Side-chain replacements in a minibinder for an RHS repeat protein

The target is an RHS repeat protein from Enterobacterales, possibly a single domain of it: MRNGAEQRTTYGYDAFGRRSWKQDAFGVTTFVWDGNRLLSELRGGRSHLWIYEDDSFAPLAQISLGKGDTEHDAEVYWYHNDVSGMPRELTGAGGEIAWRADTA

The starting design is an 88-residue minibinder: NIKKNRKLIKIEIIIFFLKDGNIVIMVFFYYNNGSLAYIEIILYPDGTIEIFTKDFYPGEDTDDPRKRLKYYKKKARKGSTKTVRIDF

Folding the sequences together gives this model.
């Protein structure tokens, strides 16, 4: 039961100090790391996976897998990063913009 | 060093939804020197993940990871496989 002013998030960390899980009022999110690069995030049956070139911390792709375990629930997004490796835009498989950083 | 001096020219991602409930993601990085880097990710129904990586250099290596495509195609549910690619 939720009293409108109280929400809690708790966190767990692995032996290297990287976040391995968090828990809020709606569920648990687990994180998987490859070295210091976030590789996977799982919450409520939805998985997000990040693809990197070897020796890079800049993601190249995000794979989103839905609860239904079918190709209809799988989405692949391509990262377009600036020279510092910071994500500026995600495009879907057809080139459509799914997300773009504010340029204000 | 061949790995340091190569340029990425294509990424191919293939997602298999296997009959046993596992999801397998095959990621191929193609380079201008003819080599490729490979990542295989297996997601199990209990939420665990296994990861395998391999670099492949034609002429030095006979174990081409693309051979595994036939193996997973046979295990995939019909019509479930998703393939995407990007060229640079």
């Amino acid at each position: 039961m939720r009293n409108g002013a109280e929400q809690r998030t708790t966190y767990g960390y692995d032996a290297f100090g990287r976040r391995s899980w968090k828990q809020d009022a709606f569920g648990v999110t687990t994180f998987v790391w490859d070295g210091n690069r976030l590789l996977s995030e799982l919450r409520g049956g939805r998985s997000h996976l990040w693809i990197y070139e070897d020796d890079s911390f800049a993601p190249l792709a995000q794979i989103s897998l839905g609860k239904g375990d079918t190709e209809h629930d799988a989405e692949v997004y391509w990262y377009h990063n600036d020279v510092s490796g910071m994500p500026r835009e995600l495009t879907g498989a057809g080139g459509e913009i799914a997300w773009r950083a504010d340029t204000a | 060093n061949i790995k340091k001096n190569r340029k990425l020219i294509k990424i191919e991602i293939i997602i298999f939804f296997l009959k046993d409930g596992n999801i397998v993601i095959m990621v191929f990085f193609y380079y201008n020197n003819g080599s490729l880097a490979y990542i295989e990710i297996i997601l199990y129904p209990d939420g665990t993940i296994e990861i395998f990586t391999k670099d492949f250099y034609p002429g030095e290596d006979t174990d081409d990871p693309r051979k595994r495509l036939k193996y997973y195609k046979k295990k995939a549910r019909k019509g479930s496989t998703k393939t995407v690619r990007i060229d640079f």

All structures and binding effects described here are computational predictions, not measurements.

The first step puts lysine in place of Leu8, a binder loop residue that lightly brushes the target's Glu53 and Leu60. The variant is far inferior to the start by the score and is set aside. It cannot be placed reliably on the target, which suggests that leucine supports the interface or the binder's own fold in a way that a charged side chain cannot.

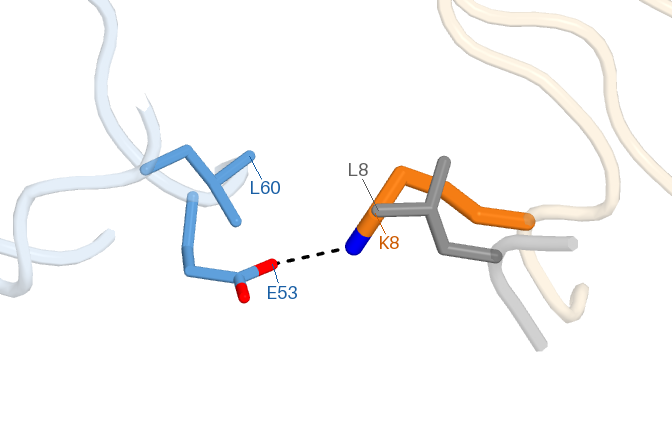
Lysine in place of Leu8 near target Glu53 and Leu60, with the old side chain gray, the new one orange and target residues blue. Only one of the repeated predictions is pictured each time, with dashes for its possible hydrogen bonds; only those that persist from model to model count as bonds in the text.

The second step combines lysine in place of Leu8 with tryptophan in place of Ile49, which grazes target Val32, Ser40 and Leu49 from the binder's fourth strand. By the model, this design is far less likely to bind than the start. No dependable complex emerges, and since the lysine does as much alone, the effect of the tryptophan remains unknown.

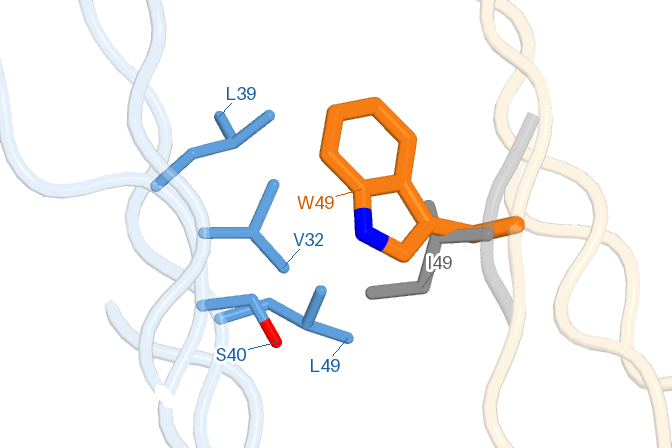
Tryptophan in place of Ile49, overlaid on the earlier design's pose, with target Val32, Leu39, Ser40 and Leu49.

Next comes tyrosine in place of Ile86, which rests against target Trp78 from the binder's fifth strand. The result is superior by the score and becomes the current lead. Tyrosine keeps the contact with Trp78 and also reaches target His80, so its larger ring probably covers this aromatic patch better. Elsewhere, binder Ile49 settles against target Val32, while target Glu71 exchanges its contact with binder Phe17 for contacts with Ser80 and Lys82.

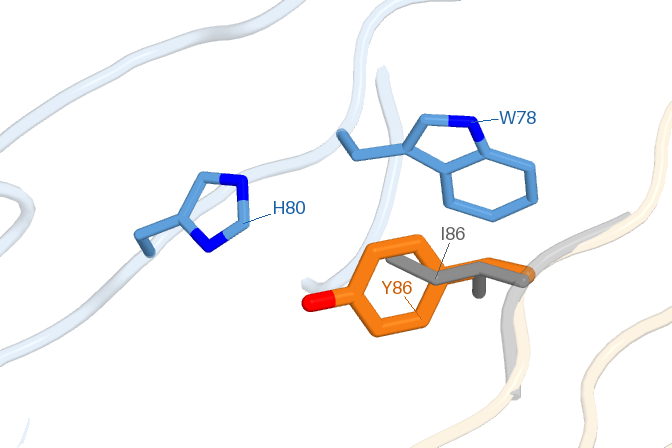
Tyrosine in place of Ile86, with target Trp78 and His80.

The binder's second strand then receives isoleucine in place of Val27, which touches target Ile51, and asparagine in place of Tyr31, which hydrogen-bonds to target Glu53. The pair is far inferior to the current lead by the score. Isoleucine still meets Ile51, but asparagine finds no lasting partner, and binder Phe29 loses target Tyr52, Glu53 and Leu60. The shortening at position 31 is a plausible cause, although this step does not separate the replacements.

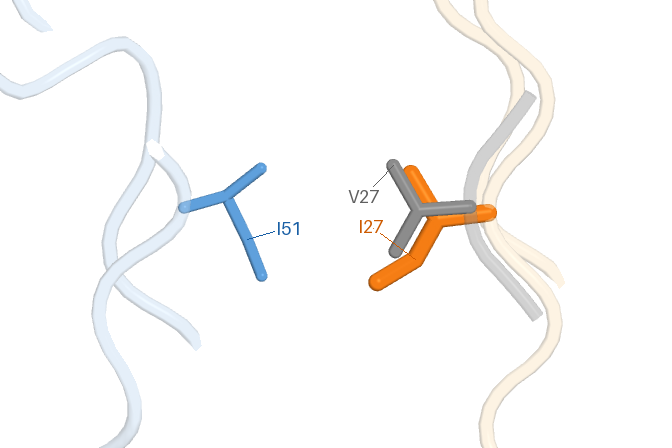
Isoleucine in place of Val27, with target Ile51.

In the binder's first strand, alanine is tried in place of Ile13, which lies against target Ile63 and Trp78. Binding becomes far less likely, by the model, and no trustworthy bound arrangement is found. A lone methyl group presumably leaves a gap where isoleucine fills the space between these hydrophobic side chains.

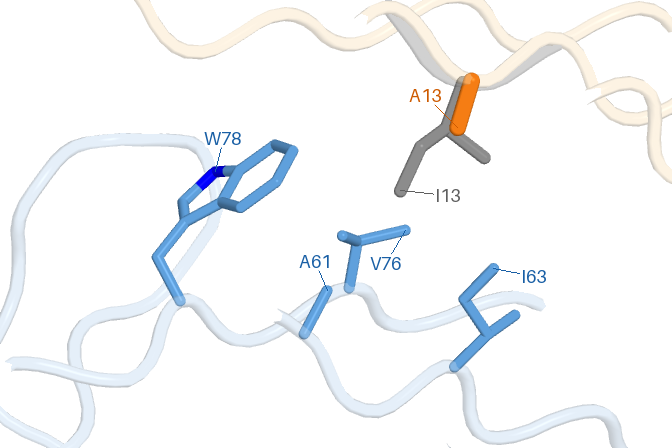
Alanine in place of Ile13, with target Ala61, Ile63, Val76 and Trp78.

The following step puts arginine in place of Lys82, a fifth-strand binder residue that touches target Glu71 and Ala74 and hydrogen-bonds to the backbone of the latter. The score is essentially unchanged, and the current lead stands. Arginine retains only the packing against Ala74, and the backbone bond between binder Ser80 and target Glu71 also disappears, so these polar contacts seem to matter little.

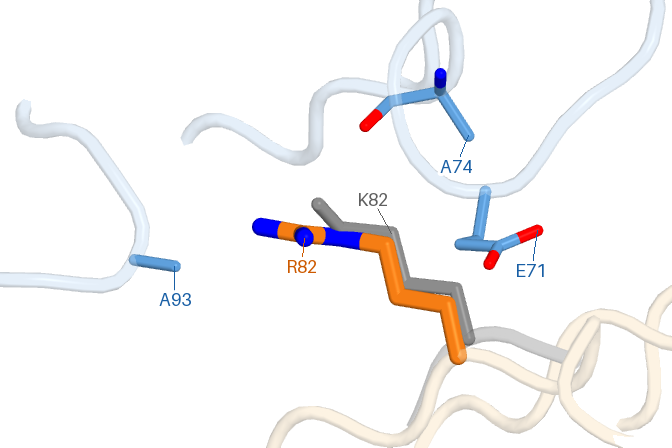
Arginine in place of Lys82, with target Glu71, Ala74 and Ala93.

Threonine is then tested in place of binder Ile49, which in the current lead sits against target Val32. By the score, the variant is far inferior, and its position on the target is uncertain. Threonine is branched like isoleucine but smaller and polar, and its hydroxyl may be poorly accommodated in a nonpolar environment.

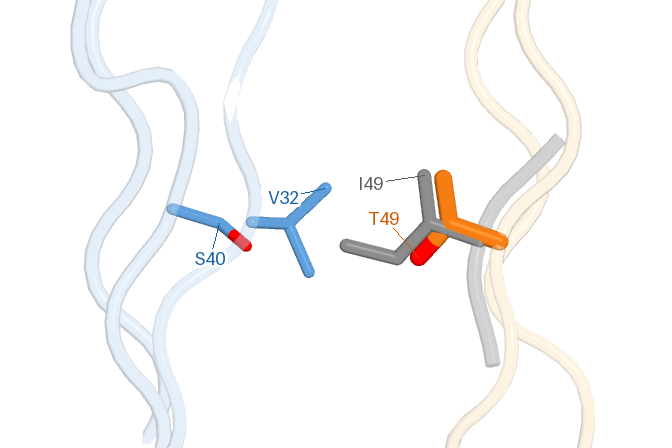
Threonine in place of Ile49, overlaid on the earlier design's pose, with target Val32 and Ser40.

Another step puts serine in place of Lys3, a binder loop residue that forms a salt bridge with target Asp54 in the starting design but has no persistent partner in the current lead. The model rates this variant less likely to bind. Serine has no steady contact either, and binder Ser80 and Lys82 lose contacts with target Glu71. Direct contacts at position 3 do not explain the result, though a positive charge may help at a distance near the target's acidic loop.

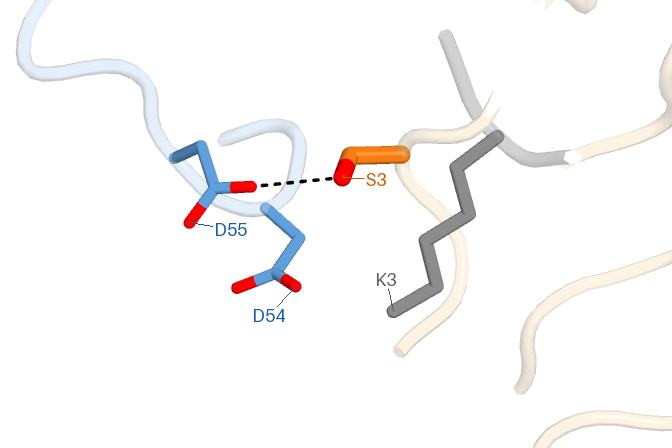
Serine in place of Lys3, with target Asp54 and Asp55.

Serine in place of Thr53 is next combined with isoleucine in place of Thr81. The former threonine, in the binder's fourth strand, has no stable target contact, while the latter, in the fifth, only skims target Glu71. The combination is superior by the score, and both replacements enter the current lead. The new residues engage the target no more than the old, and binder Ser80 loses its backbone bond to Glu71. The contacts therefore leave the gain unexplained, and neither replacement can be credited alone.

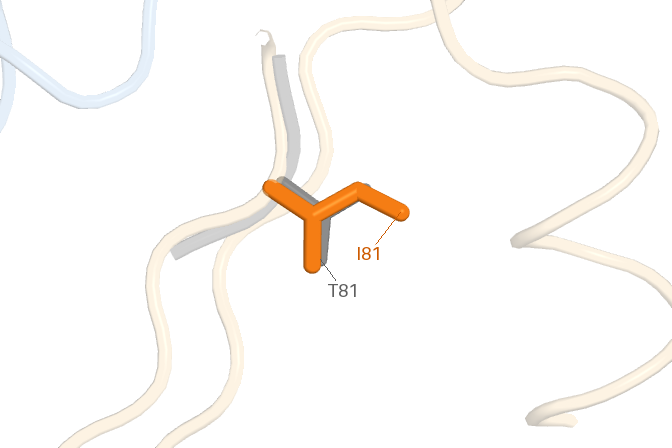
Isoleucine in place of binder Thr81, with no target residue near enough to be drawn.

The next step pairs valine in place of binder Leu8, now resting on target Glu53, with tryptophan in place of binder Lys82, which contacts target Glu71 and Ala74. This design is far less likely to bind, by the model. Valine hardly reaches Glu53, while tryptophan spreads over target Glu71, Ala74, Glu75 and Val76 without lysine's hydrogen bond. Binder Phe17 also loses target Ala74, and binder Phe29 loses target Leu60. Either replacement may be responsible, and wider contact at one position evidently does not ensure a better design.

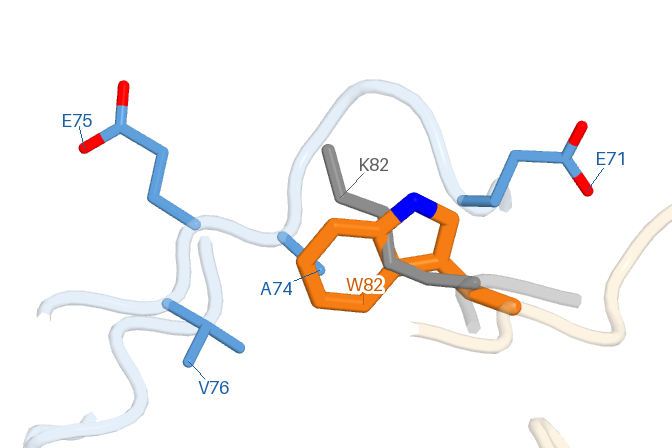
Tryptophan in place of Lys82, with target Glu71, Ala74, Glu75 and Val76.

Tryptophan in place of Ile15, which meets target Ala74 from the binder's first strand, is then joined by leucine in place of binder Ile81, at the fringe of target Glu71. The score marks the variant as far inferior. No reliable complex is obtained. The bulky indole may crowd the hydrophobic interface, but a contribution from the leucine cannot be excluded.

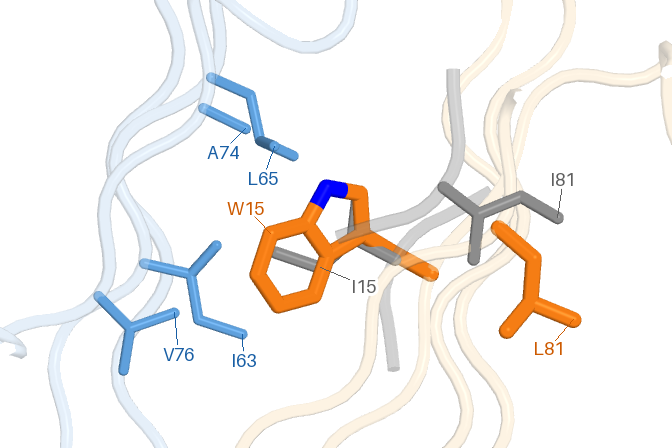
Tryptophan in place of Ile15 and leucine in place of Ile81, with target Ile63, Leu65, Ala74 and Val76.

In a binder loop, lysine is tried in place of Arg77, which lies against target Asp69 and forms a salt bridge with it. By the model, binding is about as likely as before, and arginine stays. Lysine reproduces both interactions, as might be expected of another long, positively charged side chain.

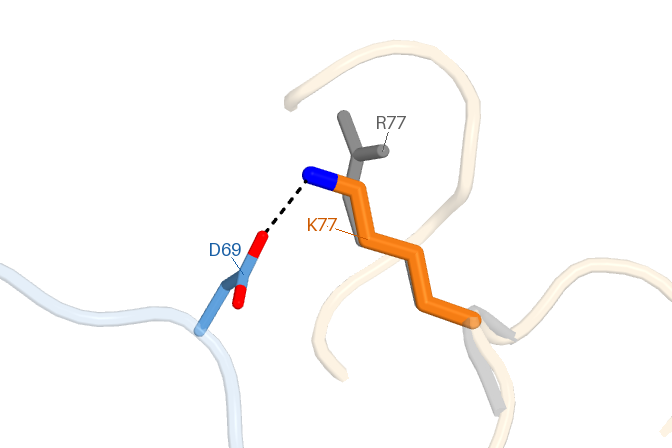
Lysine in place of Arg77, with target Asp69.

The binder's third strand next receives lysine in place of Ile39, which has only glancing contact with target Tyr52. The variant is more likely to bind, by the model, and becomes the current lead. The lysine lies near target Arg37, a pairing of like charges that would ordinarily be unfavorable and does not account for the gain. Binder Leu43 now touches target Leu49, so a small adjustment in neighboring packing may contribute.

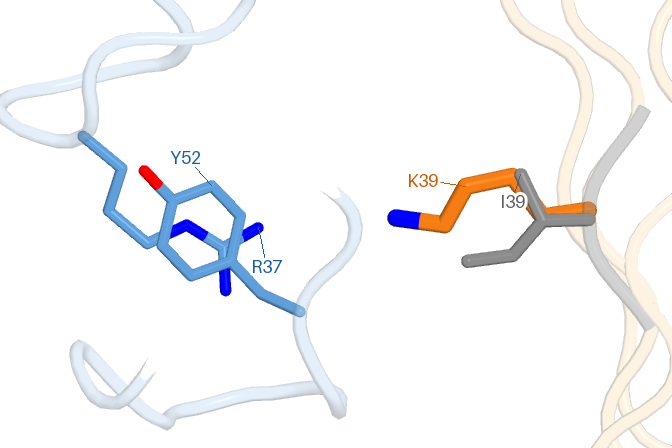
Lysine in place of Ile39, with target Arg37 and Tyr52.

Arginine is then put in place of binder Lys3, which in the current lead again forms a salt bridge with target Asp54. The two designs are comparable by the score, so lysine is retained. Arginine holds no lasting target contact. Taken with the serine result, this suggests that a long, positive side chain matters more here than a particular salt bridge.

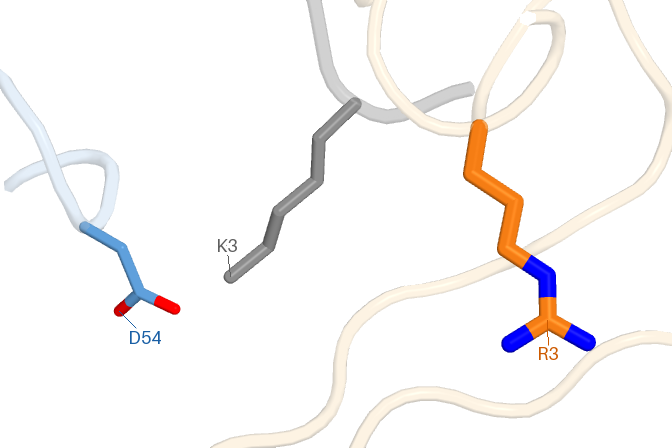
Arginine in place of Lys3, with target Asp54.

A further step puts methionine in place of binder Ile13, still seated against target Ile63 and Trp78. The replacement is inferior by the score. Methionine keeps these partners and adds target Val76, but binder Ile25 and Leu43 both lose target Leu49. Together with the alanine result, this points to a site that needs the size and shape of isoleucine, which a longer, more flexible chain imitates imperfectly.

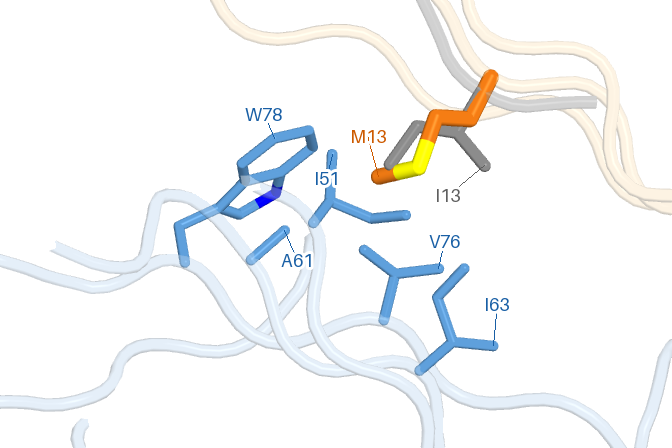
Methionine in place of Ile13, with target Ile51, Ala61, Ile63, Val76 and Trp78.

Phenylalanine follows in place of Leu43, which contacts target Leu49 from the binder's third strand. The model finds binding about equally likely, and the current lead is kept. The ring also rests on Leu49, as does binder Ile41 in this variant. The site appears to have room for either hydrophobic side chain without rewarding the extra bulk.

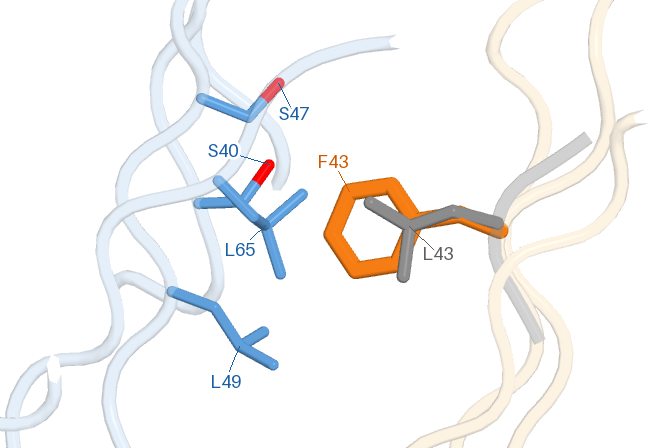
Phenylalanine in place of Leu43, with target Ser40, Ser47, Leu49 and Leu65.

Asparagine is tested in place of binder Arg77, which now touches target Gly68 and hydrogen-bonds to the backbone of Asp69. The variant is roughly level with the current lead by the score and is not adopted. Asparagine makes no steady contact with the target, implying that the interactions of arginine or lysine with this loop contribute little.

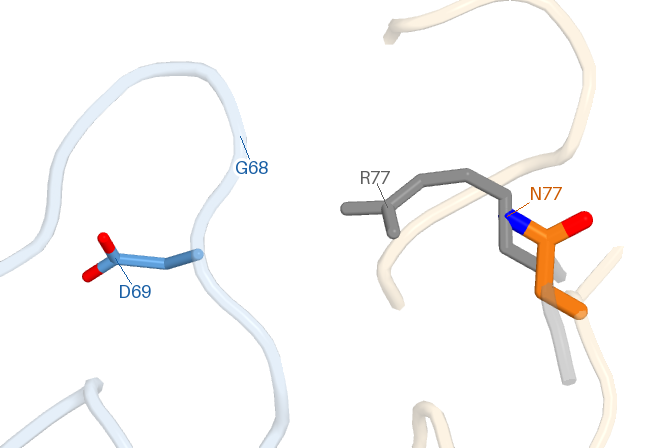
Asparagine in place of Arg77, with target Gly68 and Asp69.

Threonine is then put in place of binder Tyr31, which both leans on target Glu53 and hydrogen-bonds to it. By the model, the variant is far less likely to bind. Threonine has no stable partner, binder Lys3 loses its salt bridge to target Asp54, and binder Phe29 loses target Tyr52. As with the earlier asparagine, a short polar side chain seems unable to supply the reach and flat surface of tyrosine.

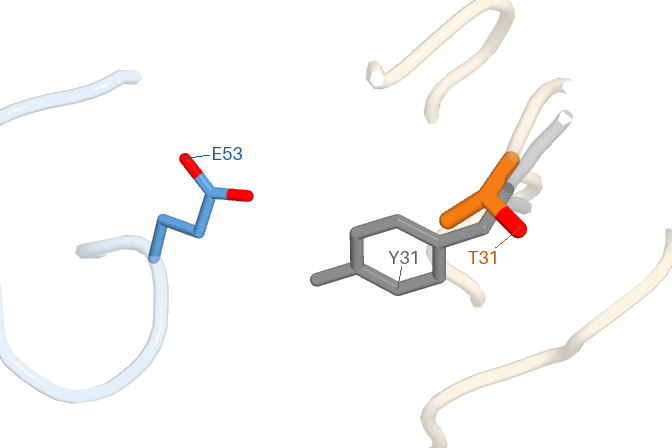
Threonine in place of Tyr31, with target Glu53.

The best design overall carries lysine in place of Ile39, serine in place of Thr53, isoleucine in place of Thr81 and tyrosine in place of Ile86. It is far superior to the start by the score, and its interface is predicted with confidence.

Its sequence is: NIKKNRKLIKIEIIIFFLKDGNIVIMVFFYYNNGSLAYKEIILYPDGTIEIFSKDFYPGEDTDDPRKRLKYYKKKARKGSIKTVRYDF

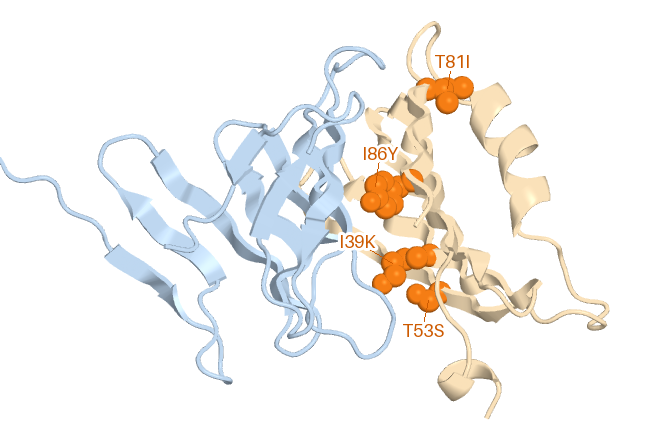
The whole final complex, with the target pale blue, the binder pale orange and the side chains that differ from the start as orange spheres.

Against this target, the predictions favor a hydrophobic sheet laid across the target's strands. Binder Ile11, Ile13 and Val84 gather around target Trp78, binder Ile15, Phe17 and Ile23 cover target Leu65, and binder Ile25, Val27, Phe29 and Leu43 span the surface around target Leu49 and Ile51, although many of these positions are untested. The clearest preferences are for isoleucine at binder positions 13 and 49, leucine at 8, tyrosine at 31 to reach target Glu53, and tyrosine at 86 against target Trp78 and His80.

At the margins, the predictions favor a positive side chain at binder position 3 and, for unclear reasons, Lys39 and the pairing of Ser53 with Ile81. Position 43 accepts leucine or phenylalanine, position 82 lysine or arginine, and position 77 arginine, lysine or asparagine. They disfavor shrinking or lengthening Ile13, making Leu8 or Ile49 charged or polar, and shortening Tyr31. Tryptophan at positions 15, 49 or 82 also warrants caution, though each is seen only alongside another replacement.